# Mutating a minibinder against a putative outer membrane protein

The starting design was a 63-residue minibinder that laid two helices against a putative outer membrane protein from Hyphomicrobiales.

Target sequence: MVSKAVWAFAAVFAGCVGAVSAQAKSDGDFLKDAIKGDNSEVMLGKLAQKNGGKAVKSFGHTLQKDHAKAKRQAAALARKLGVDVPGDLTDEAIQEQQKLQGLSGAAFDNEFAPYMVSDHQKDVSEFEDEAKSGQGDVANLAKKTLPTLRKHLKLAQSLEQH

Starting design: VSNVDESELEEFDREQVALFRDLRRRGKLTPSSIINMDFLLNDRAEKYPDRYTKADFVAAVQA

Folding the sequences together gives this model.
């Protein structure tokens, strides 16, 4: 059980040669992951609209609308590049949906808001990395999407504090 | 044969039905994508309650 540091630093600490080969997610893999994230946010945003408290219902509507738009943009680029558009949810979103079952109002909000903070912190970091990586259409898509992800993160943080 | 007139669906809904149909035809439905599809088709039947049932949307994907 010594591998906990490996997930974060294996490429950095394993050796200089490994760092060259492992540095970036392929454009296709980034697009697939982005689309799976958008699928997940549309699903969870709809749940929030049904079962959240008033502010979380409004946030859920914003998530559903913005991530449906983001999905269309990422899917269009994926098709242009010959990358299959996935229908999947993330494992984390499936687990979150299960935790949210039967919750409503404040109980729903107390589970949902911290999840959305953590999830959007990760998304902002991953899209920032892609935006820095290059000059291609996928890097430009990441740059264009970042303001929306940052808006969602701020909204989630405000709702986590109540 | 589906009872859903796909020309009447909102663009997003039409796109999702077409996507899951394509994935099914190509044998690329995963357990995760089936969970997403089920949620989406339930939600869409609720949006069109006097027009379509969930079974109608399932048939559209199976076409």
């Amino acid at each position: 059980m010594v591998s906990k540091a490996v997930w974060a630093f294996a490429a950095v600490f394993a050796g200089c040669v490994g760092a060259v080969s492992a540095q970036a997610k392929s454009d296709g893999d980034f697009l697939k992951d982005a689309i799976k994230g958008d699928n997940s946010e549309v699903m969870l945003g709809k749940l929030a609209q049904k079962n959240g408290g008033k502010a979380v219902k409004s946030f859920g509507h914003t998530l559903q609308k913005d991530h449906a738009k983001a999905k269309r943009q990422a899917a269009a680029l994926a098709r242009k590049l010959g990358v299959d558009v996935p229908g999947d949810l993330t494992d984390e979103a499936i687990q979150e949906q299960q935790k949210l079952q039967g919750l409503s109002g404040a109980a729903f909000d107390n589970e949902f808001a911290p999840y959305m903070v953590s999830d959007h912190q990760k998304d902002v970091s991953e899209f920032e990395d892609e935006a820095k990586s290059g000059q291609g259409d996928v890097a430009n898509l990441a740059k264009k999407t970042l303001p929306t992800l940052r808006k969602h993160l701020k909204l989630a943080q405000s709702l986590e504090q109540h | 044969v589906s009872n859903v007139d796909e020309s009447e669906l909102e663009e997003f809904d039409r796109e999702q039905v077409a996507l899951f149909r394509d994935l099914r035809r190509r044998g690329k439905l995963t357990p995760s994508s089936i969970i997403n599809m089920d949620f989406l088709l339930n939600d869409r039947a609720e949006k069109y309650p006097d027009r379509y049932t969930k079974a109608d949307f399932v048939a559209a994907v199976q076409a």

On the binder's first helix, F12 rested against target V42 and A68, while L19 and F20 met target V85 and G87. The second helix ran from the target's G87–L89 loop to its M43, K46 and K50. Binder R26 and K28 formed salt bridges with target D84.

Every structure here, and every gain or loss in binding, was computed rather than measured. Each trial mutated the baseline, the best design up to that point.

## Trial 1: F20M and S33T

Adopting F20M and S33T was predicted to loosen the hold on the target. Methionine hardly reached target G87, where the phenylalanine had rested. Threonine added hydrogen bonds to target D88, but these apparently did not compensate.

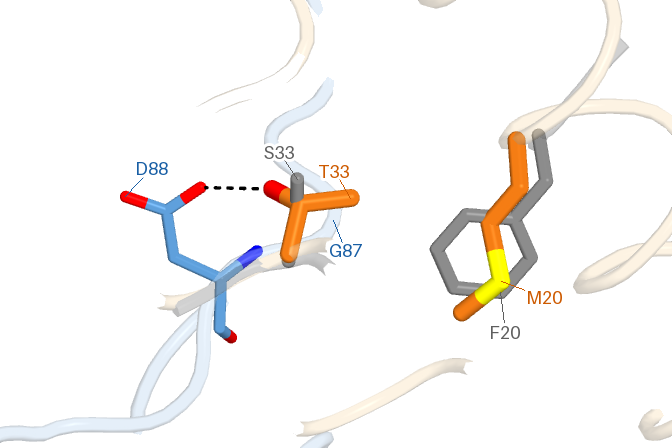
S33T and F20M near target G87 and D88, with old side chains gray, new ones orange and target residues blue. In every panel, a dashed line is a polar contact in that particular model; a bond that most other predictions lack is treated as absent in the text.

## Trial 2: L23F and E46L

The L23F/E46L variant bound far worse in the model. Leucine could not keep binder E46's salt bridge to target K50, and F23 lost the old leucine's faint contact with target V85 and G87. The pose shifted, costing first-helix contacts with target A68, K71 and V85.

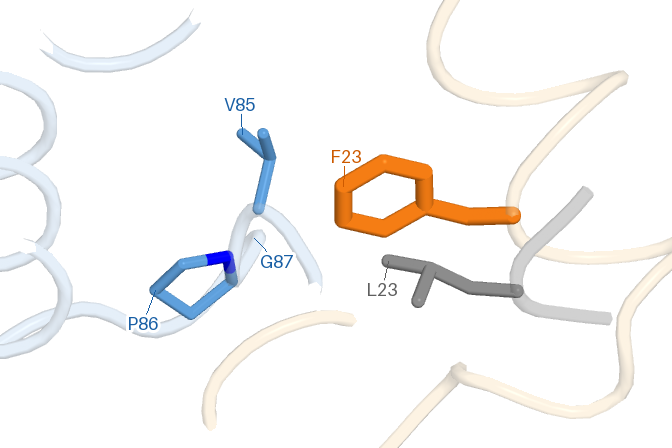
L23F near target V85, P86 and G87.

## Trial 3: E15V and D43Q

With E15V and D43Q, the binder was expected to bind much less tightly. No reliable pose emerged. Binder E15 had leaned on target R72 and binder D43 had paired with target K46, so removing acids from this basic surface may have been the problem.

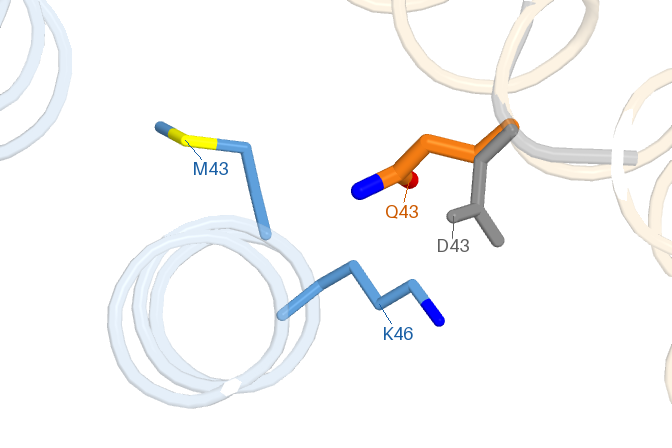
D43Q near target M43 and K46.

## Trial 4: D22S and I35Y

With D22S and I35Y in place, the prediction was for worse binding. Tyrosine kept the isoleucine's contact with target L89, reached target I94 and hydrogen-bonded to target Q97. Binder position 22 stayed off the interface, so the contacts did not explain the decline.

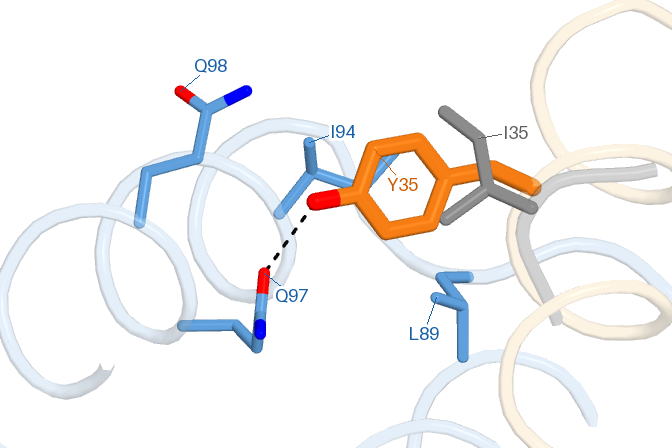
I35Y near target L89, I94 and Q97.

## Trial 5: N36F and F39L

Introducing N36F and F39L tightened the predicted grip, and both were carried forward. Binder N36 had touched target L89 and hydrogen-bonded to the backbone of target G87. Phenylalanine gave up that bond but spanned target N39, M43 and L89, a largely greasy patch that probably suited a ring. Binder L39 kept the contact with target M43 and added Q97.

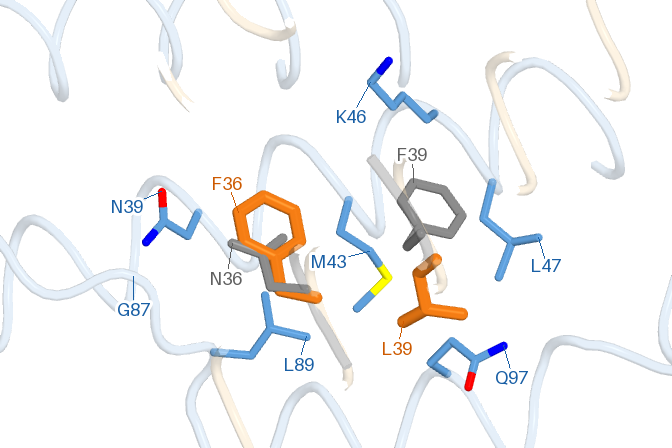
N36F and F39L near target N39, M43, L89 and Q97.

## Trial 6: F12V and L40H

The F12V/L40H variant was computed to bind far worse. Binder F12 had lain across target V42, A68 and K71, whereas valine only grazed target R72, presumably too short to fill the space. Binder position 40 just brushed target K46 either way.

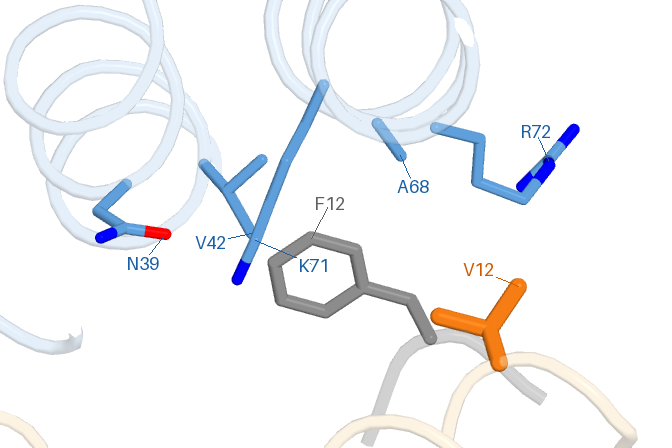
F12V near target V42, A68, K71 and R72.

## Trial 7: S33P and E46P

With S33P and E46P, expected binding fell sharply. The model could not place the binder with confidence. Binder S33 had touched target G87, and binder E46 had paired with target K50. Proline lacks both a charge and a backbone hydrogen-bond donor, so it may have disturbed the second helix as well as that pairing.

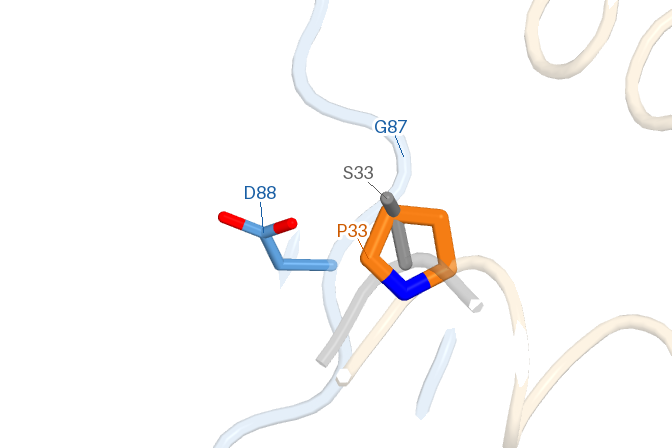
S33P near target G87 and D88.

## Trial 8: F12Y and L19F

With F12Y and L19F in place, the binder was predicted to bind far worse. Tyrosine kept target V42 and A68 but lost K71, while F19 added target G87 to the leucine's contact with V85. Binder D13 and Q16 lost their bonds to target K46 and K71, suggesting that the extra bulk fitted poorly.

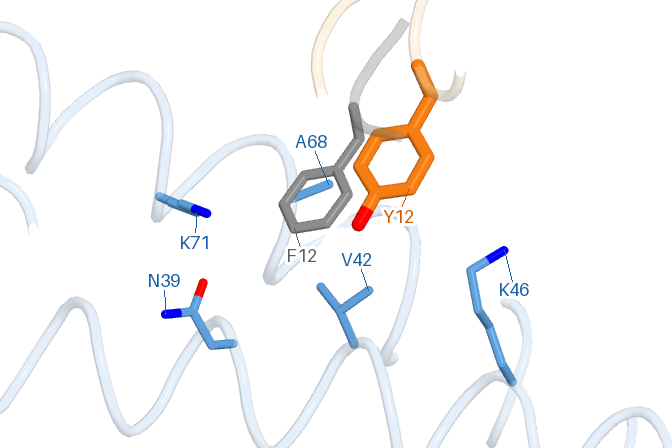
F12Y near target V42, A68 and K71.

## Trial 9: S33N and L40D

Adopting S33N and L40D weakened the modelled hold greatly. No convincing complex formed. Asparagine may have crowded target G87, where serine had fitted, while aspartate replaced a leucine that only skimmed target K46 and is less favorable in a helix.

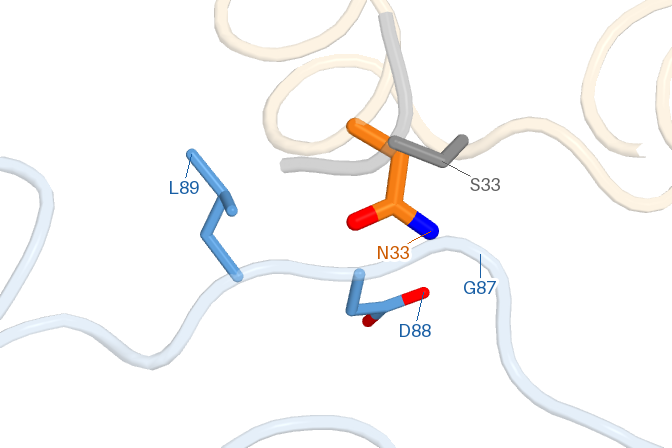
S33N near target G87, D88 and L89.

## Trial 10: I35N and F36E

The I35N/F36E variant was predicted to bind far worse. The old side chains had covered target I94, N39, M43 and L89. With polar replacements, the binder adopted a different pose: its N35 found no lasting partner, and its E36 met target V117 and Q121, near the similarly negative E160. The original site probably depended on those hydrophobic contacts.

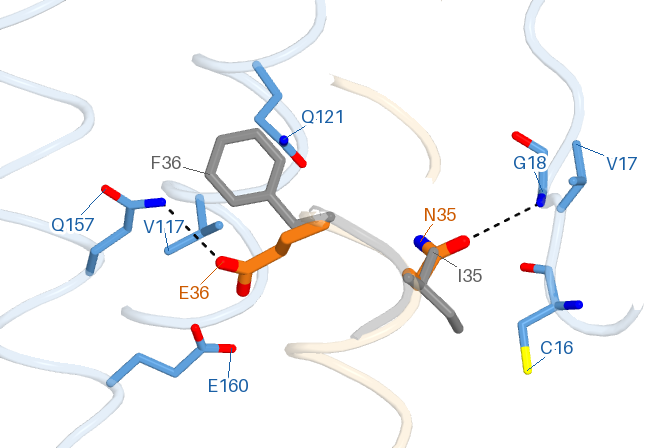
F36E and I35N near target V117, Q121 and E160, with the old binder overlaid on the new pose.

## Trial 11: V17L and T53S

With V17L and T53S, the binder was expected to bind more tightly, and both joined the baseline. Neither position held a steady contact before or after, but binder E11 gained a salt bridge with target R72. The effect was presumably indirect, perhaps through leucine's greater preference for helices.

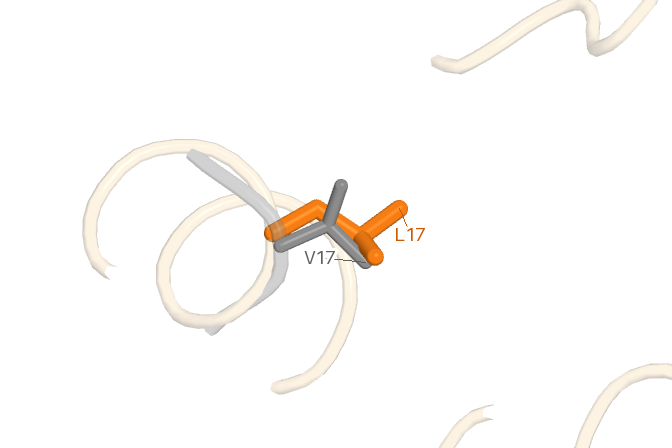
V17L, with no target residue close enough to draw.

## Trial 12: K28H and F36Y

With K28H and F36Y in place, computed binding was far worse. Histidine, shorter and mostly neutral, lost the lysine's salt bridge to target D84. Tyrosine kept the phenylalanine's target partners, N39, M43 and L89, though its hydroxyl may have been awkward to bury.

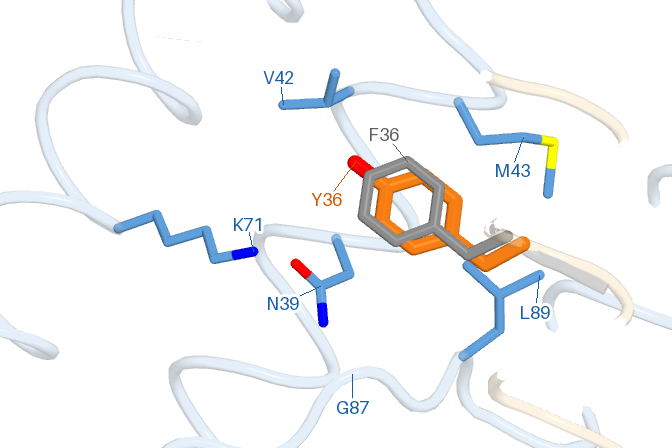
F36Y near target N39, M43 and L89, with the old binder overlaid on the new pose.

## Trial 13: S32N and P49R

Introducing S32N and P49R strengthened the predicted hold, and both were kept. Like serine, asparagine touched target D88 and hydrogen-bonded to the backbone of target L89. Its longer side chain also reached target I94 and bonded to D91, a plausible source of the gain. Binder position 49 remained outside the interface.

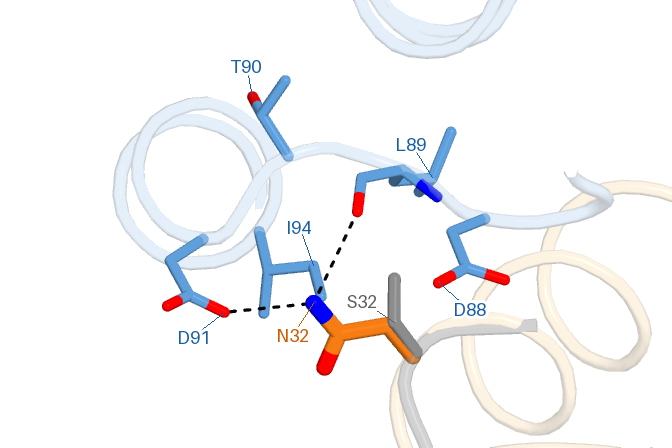
S32N near target D88, L89, D91 and I94.

## Trial 14: L23W and D43E

The L23W/D43E variant bound far worse in the model. Where leucine had grazed target G87, tryptophan lay against target P86 and hydrogen-bonded to the backbone of V85. The longer acid at binder position 43 switched its salt bridge from target K50 to K46. Binder N32 lost touch with target D88, but the contacts hardly explained so large a drop.

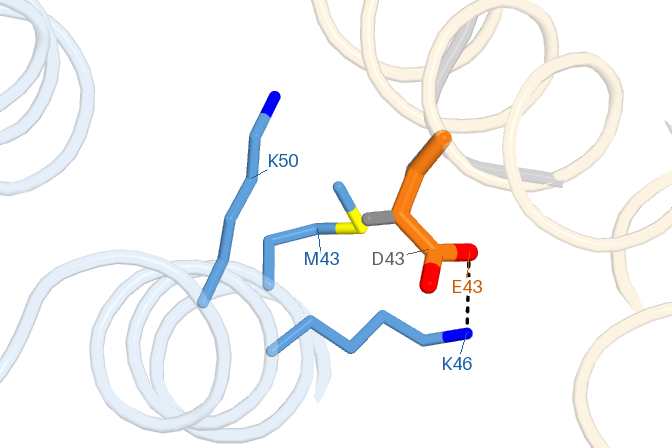
D43E near target M43, K46 and K50.

## Trial 15: N32V and F36Y

With N32V and F36Y, the binder was expected to bind much less tightly. It had no dependable pose. Valine could not supply the asparagine's side-chain hydrogen bonds to target L89 and D91, and tyrosine again brought a hydroxyl to the ring facing target M43.

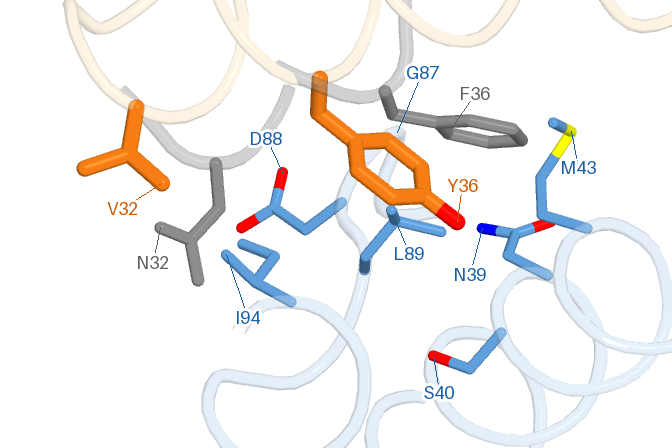
F36Y and N32V near target M43, D88, L89 and I94.

## Trial 16: N32S and F36N

With N32S and F36N restoring the starting residues, predicted binding was worse. Serine lost target D91 and I94. Asparagine regained its bond to the backbone of target G87 but gave up target N39 and M43, apparently a poor exchange.

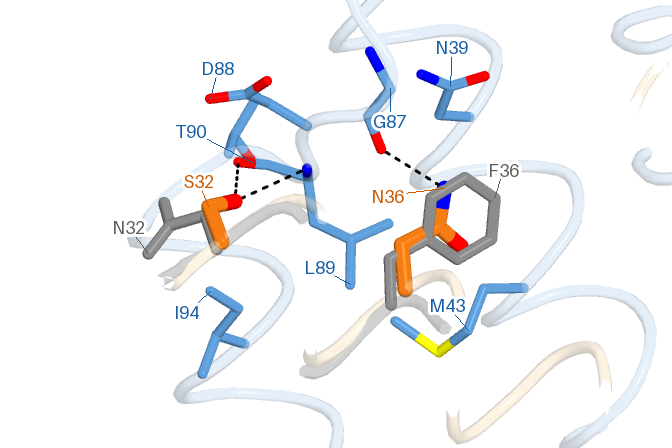
N32S and F36N near target N39, M43, G87, L89 and I94.

## Trial 17: F12V and N32I

Adopting F12V and N32I was predicted to weaken the hold greatly. The binder's placement became uncertain. The pair removed both the ring lying on target N39, V42, A68 and K71 and the amide bonding to target L89 and D91, probably loosening both helices at once.

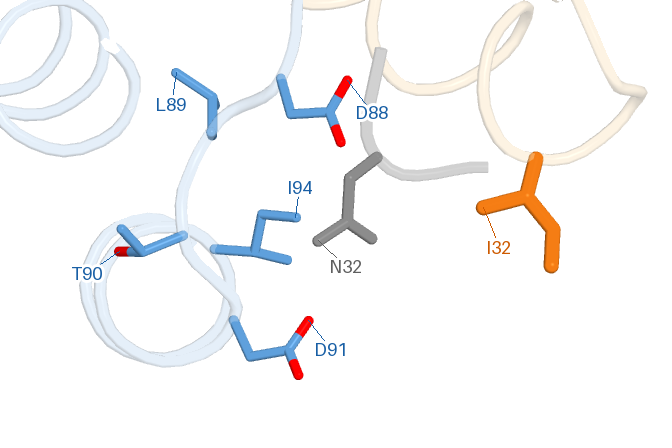
N32I near target D88, L89, D91 and I94.

## Trial 18: E11R and N32S

The E11R/N32S variant was computed to bind worse. Arginine replaced binder E11's salt bridge to target R72 with a meeting of positive charges, and serine again fell short of target D91 and I94. Either could have contributed.

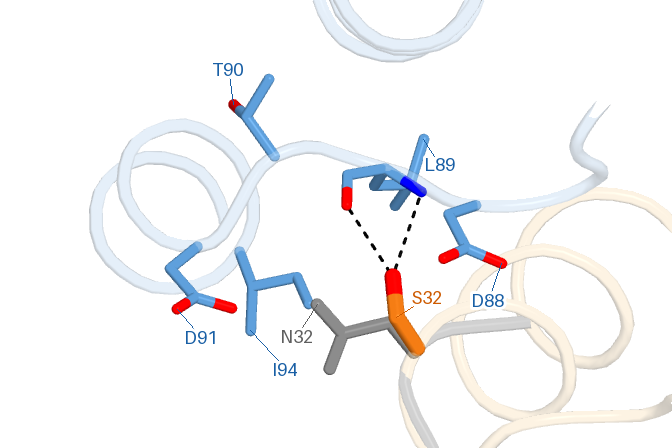
N32S near target D88, L89, D91 and I94.

## Trial 19: L39F and R44M

With L39F and R44M, the binder was expected to bind more tightly, and both were kept. In this baseline, binder L39 had rested only on target Q97, whereas the restored phenylalanine covered target M43, K46 and L47. Methionine made no lasting contact, but removing the arginine probably relieved repulsion from target K46.

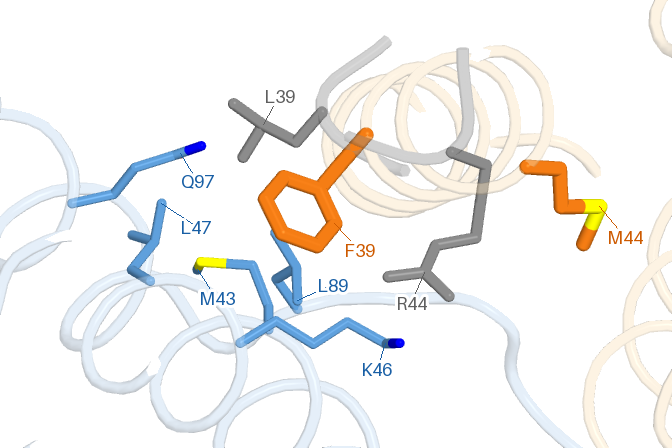
L39F and R44M near target M43, K46, L47 and Q97.

## The final design

The trial 19 design was the best overall, with a confidently modelled interface and far better predicted binding than the start. It carried V17L, S32N, N36F, R44M, P49R and T53S.

Final design: VSNVDESELEEFDREQLALFRDLRRRGKLTPNSIIFMDFLLNDMAEKYRDRYSKADFVAAVQA

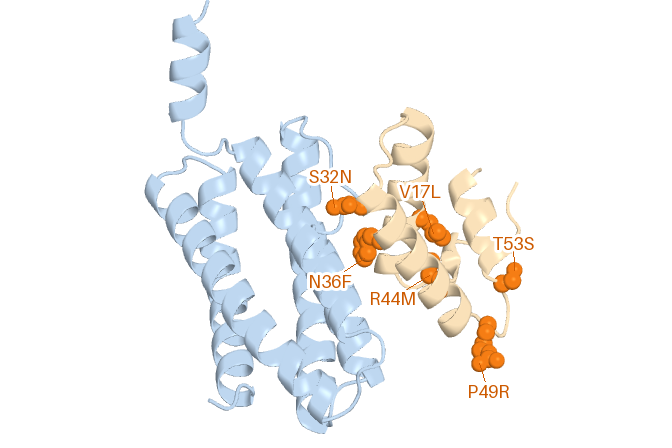
The whole final complex, with the target pale blue, the binder pale orange and side chains differing from the start as orange spheres.

## What this target wants from a binder

Mutations always came in pairs, so preferences at single positions are inferences. The predictions favored phenylalanine at binder position 12, against target V42 and A68, and at 36, against target N39, M43 and L89. Variants with tyrosine at either position fared poorly. Binder position 39 featured in improvements as both leucine and phenylalanine, so a hydrophobic residue there seemed suitable.

Along the target's loop and the helix beyond it, the predictions favored binder N32 for its hydrogen bonds to target L89 and D91, a small serine at binder position 33 and isoleucine at 35. Binder L19 and F20 covered target V85 and G87.

Around the edges, they favored complementary charges: binder E11 and E15 facing target R72, binder D43 and E46 facing target K46 and K50, and binder R26 and K28 facing target D84. They argued against positive residues at binder positions 11 and 44, bulky rings at 23, hydrophobic residues at 32 and prolines in the second helix. Added contacts alone did not guarantee better predicted binding.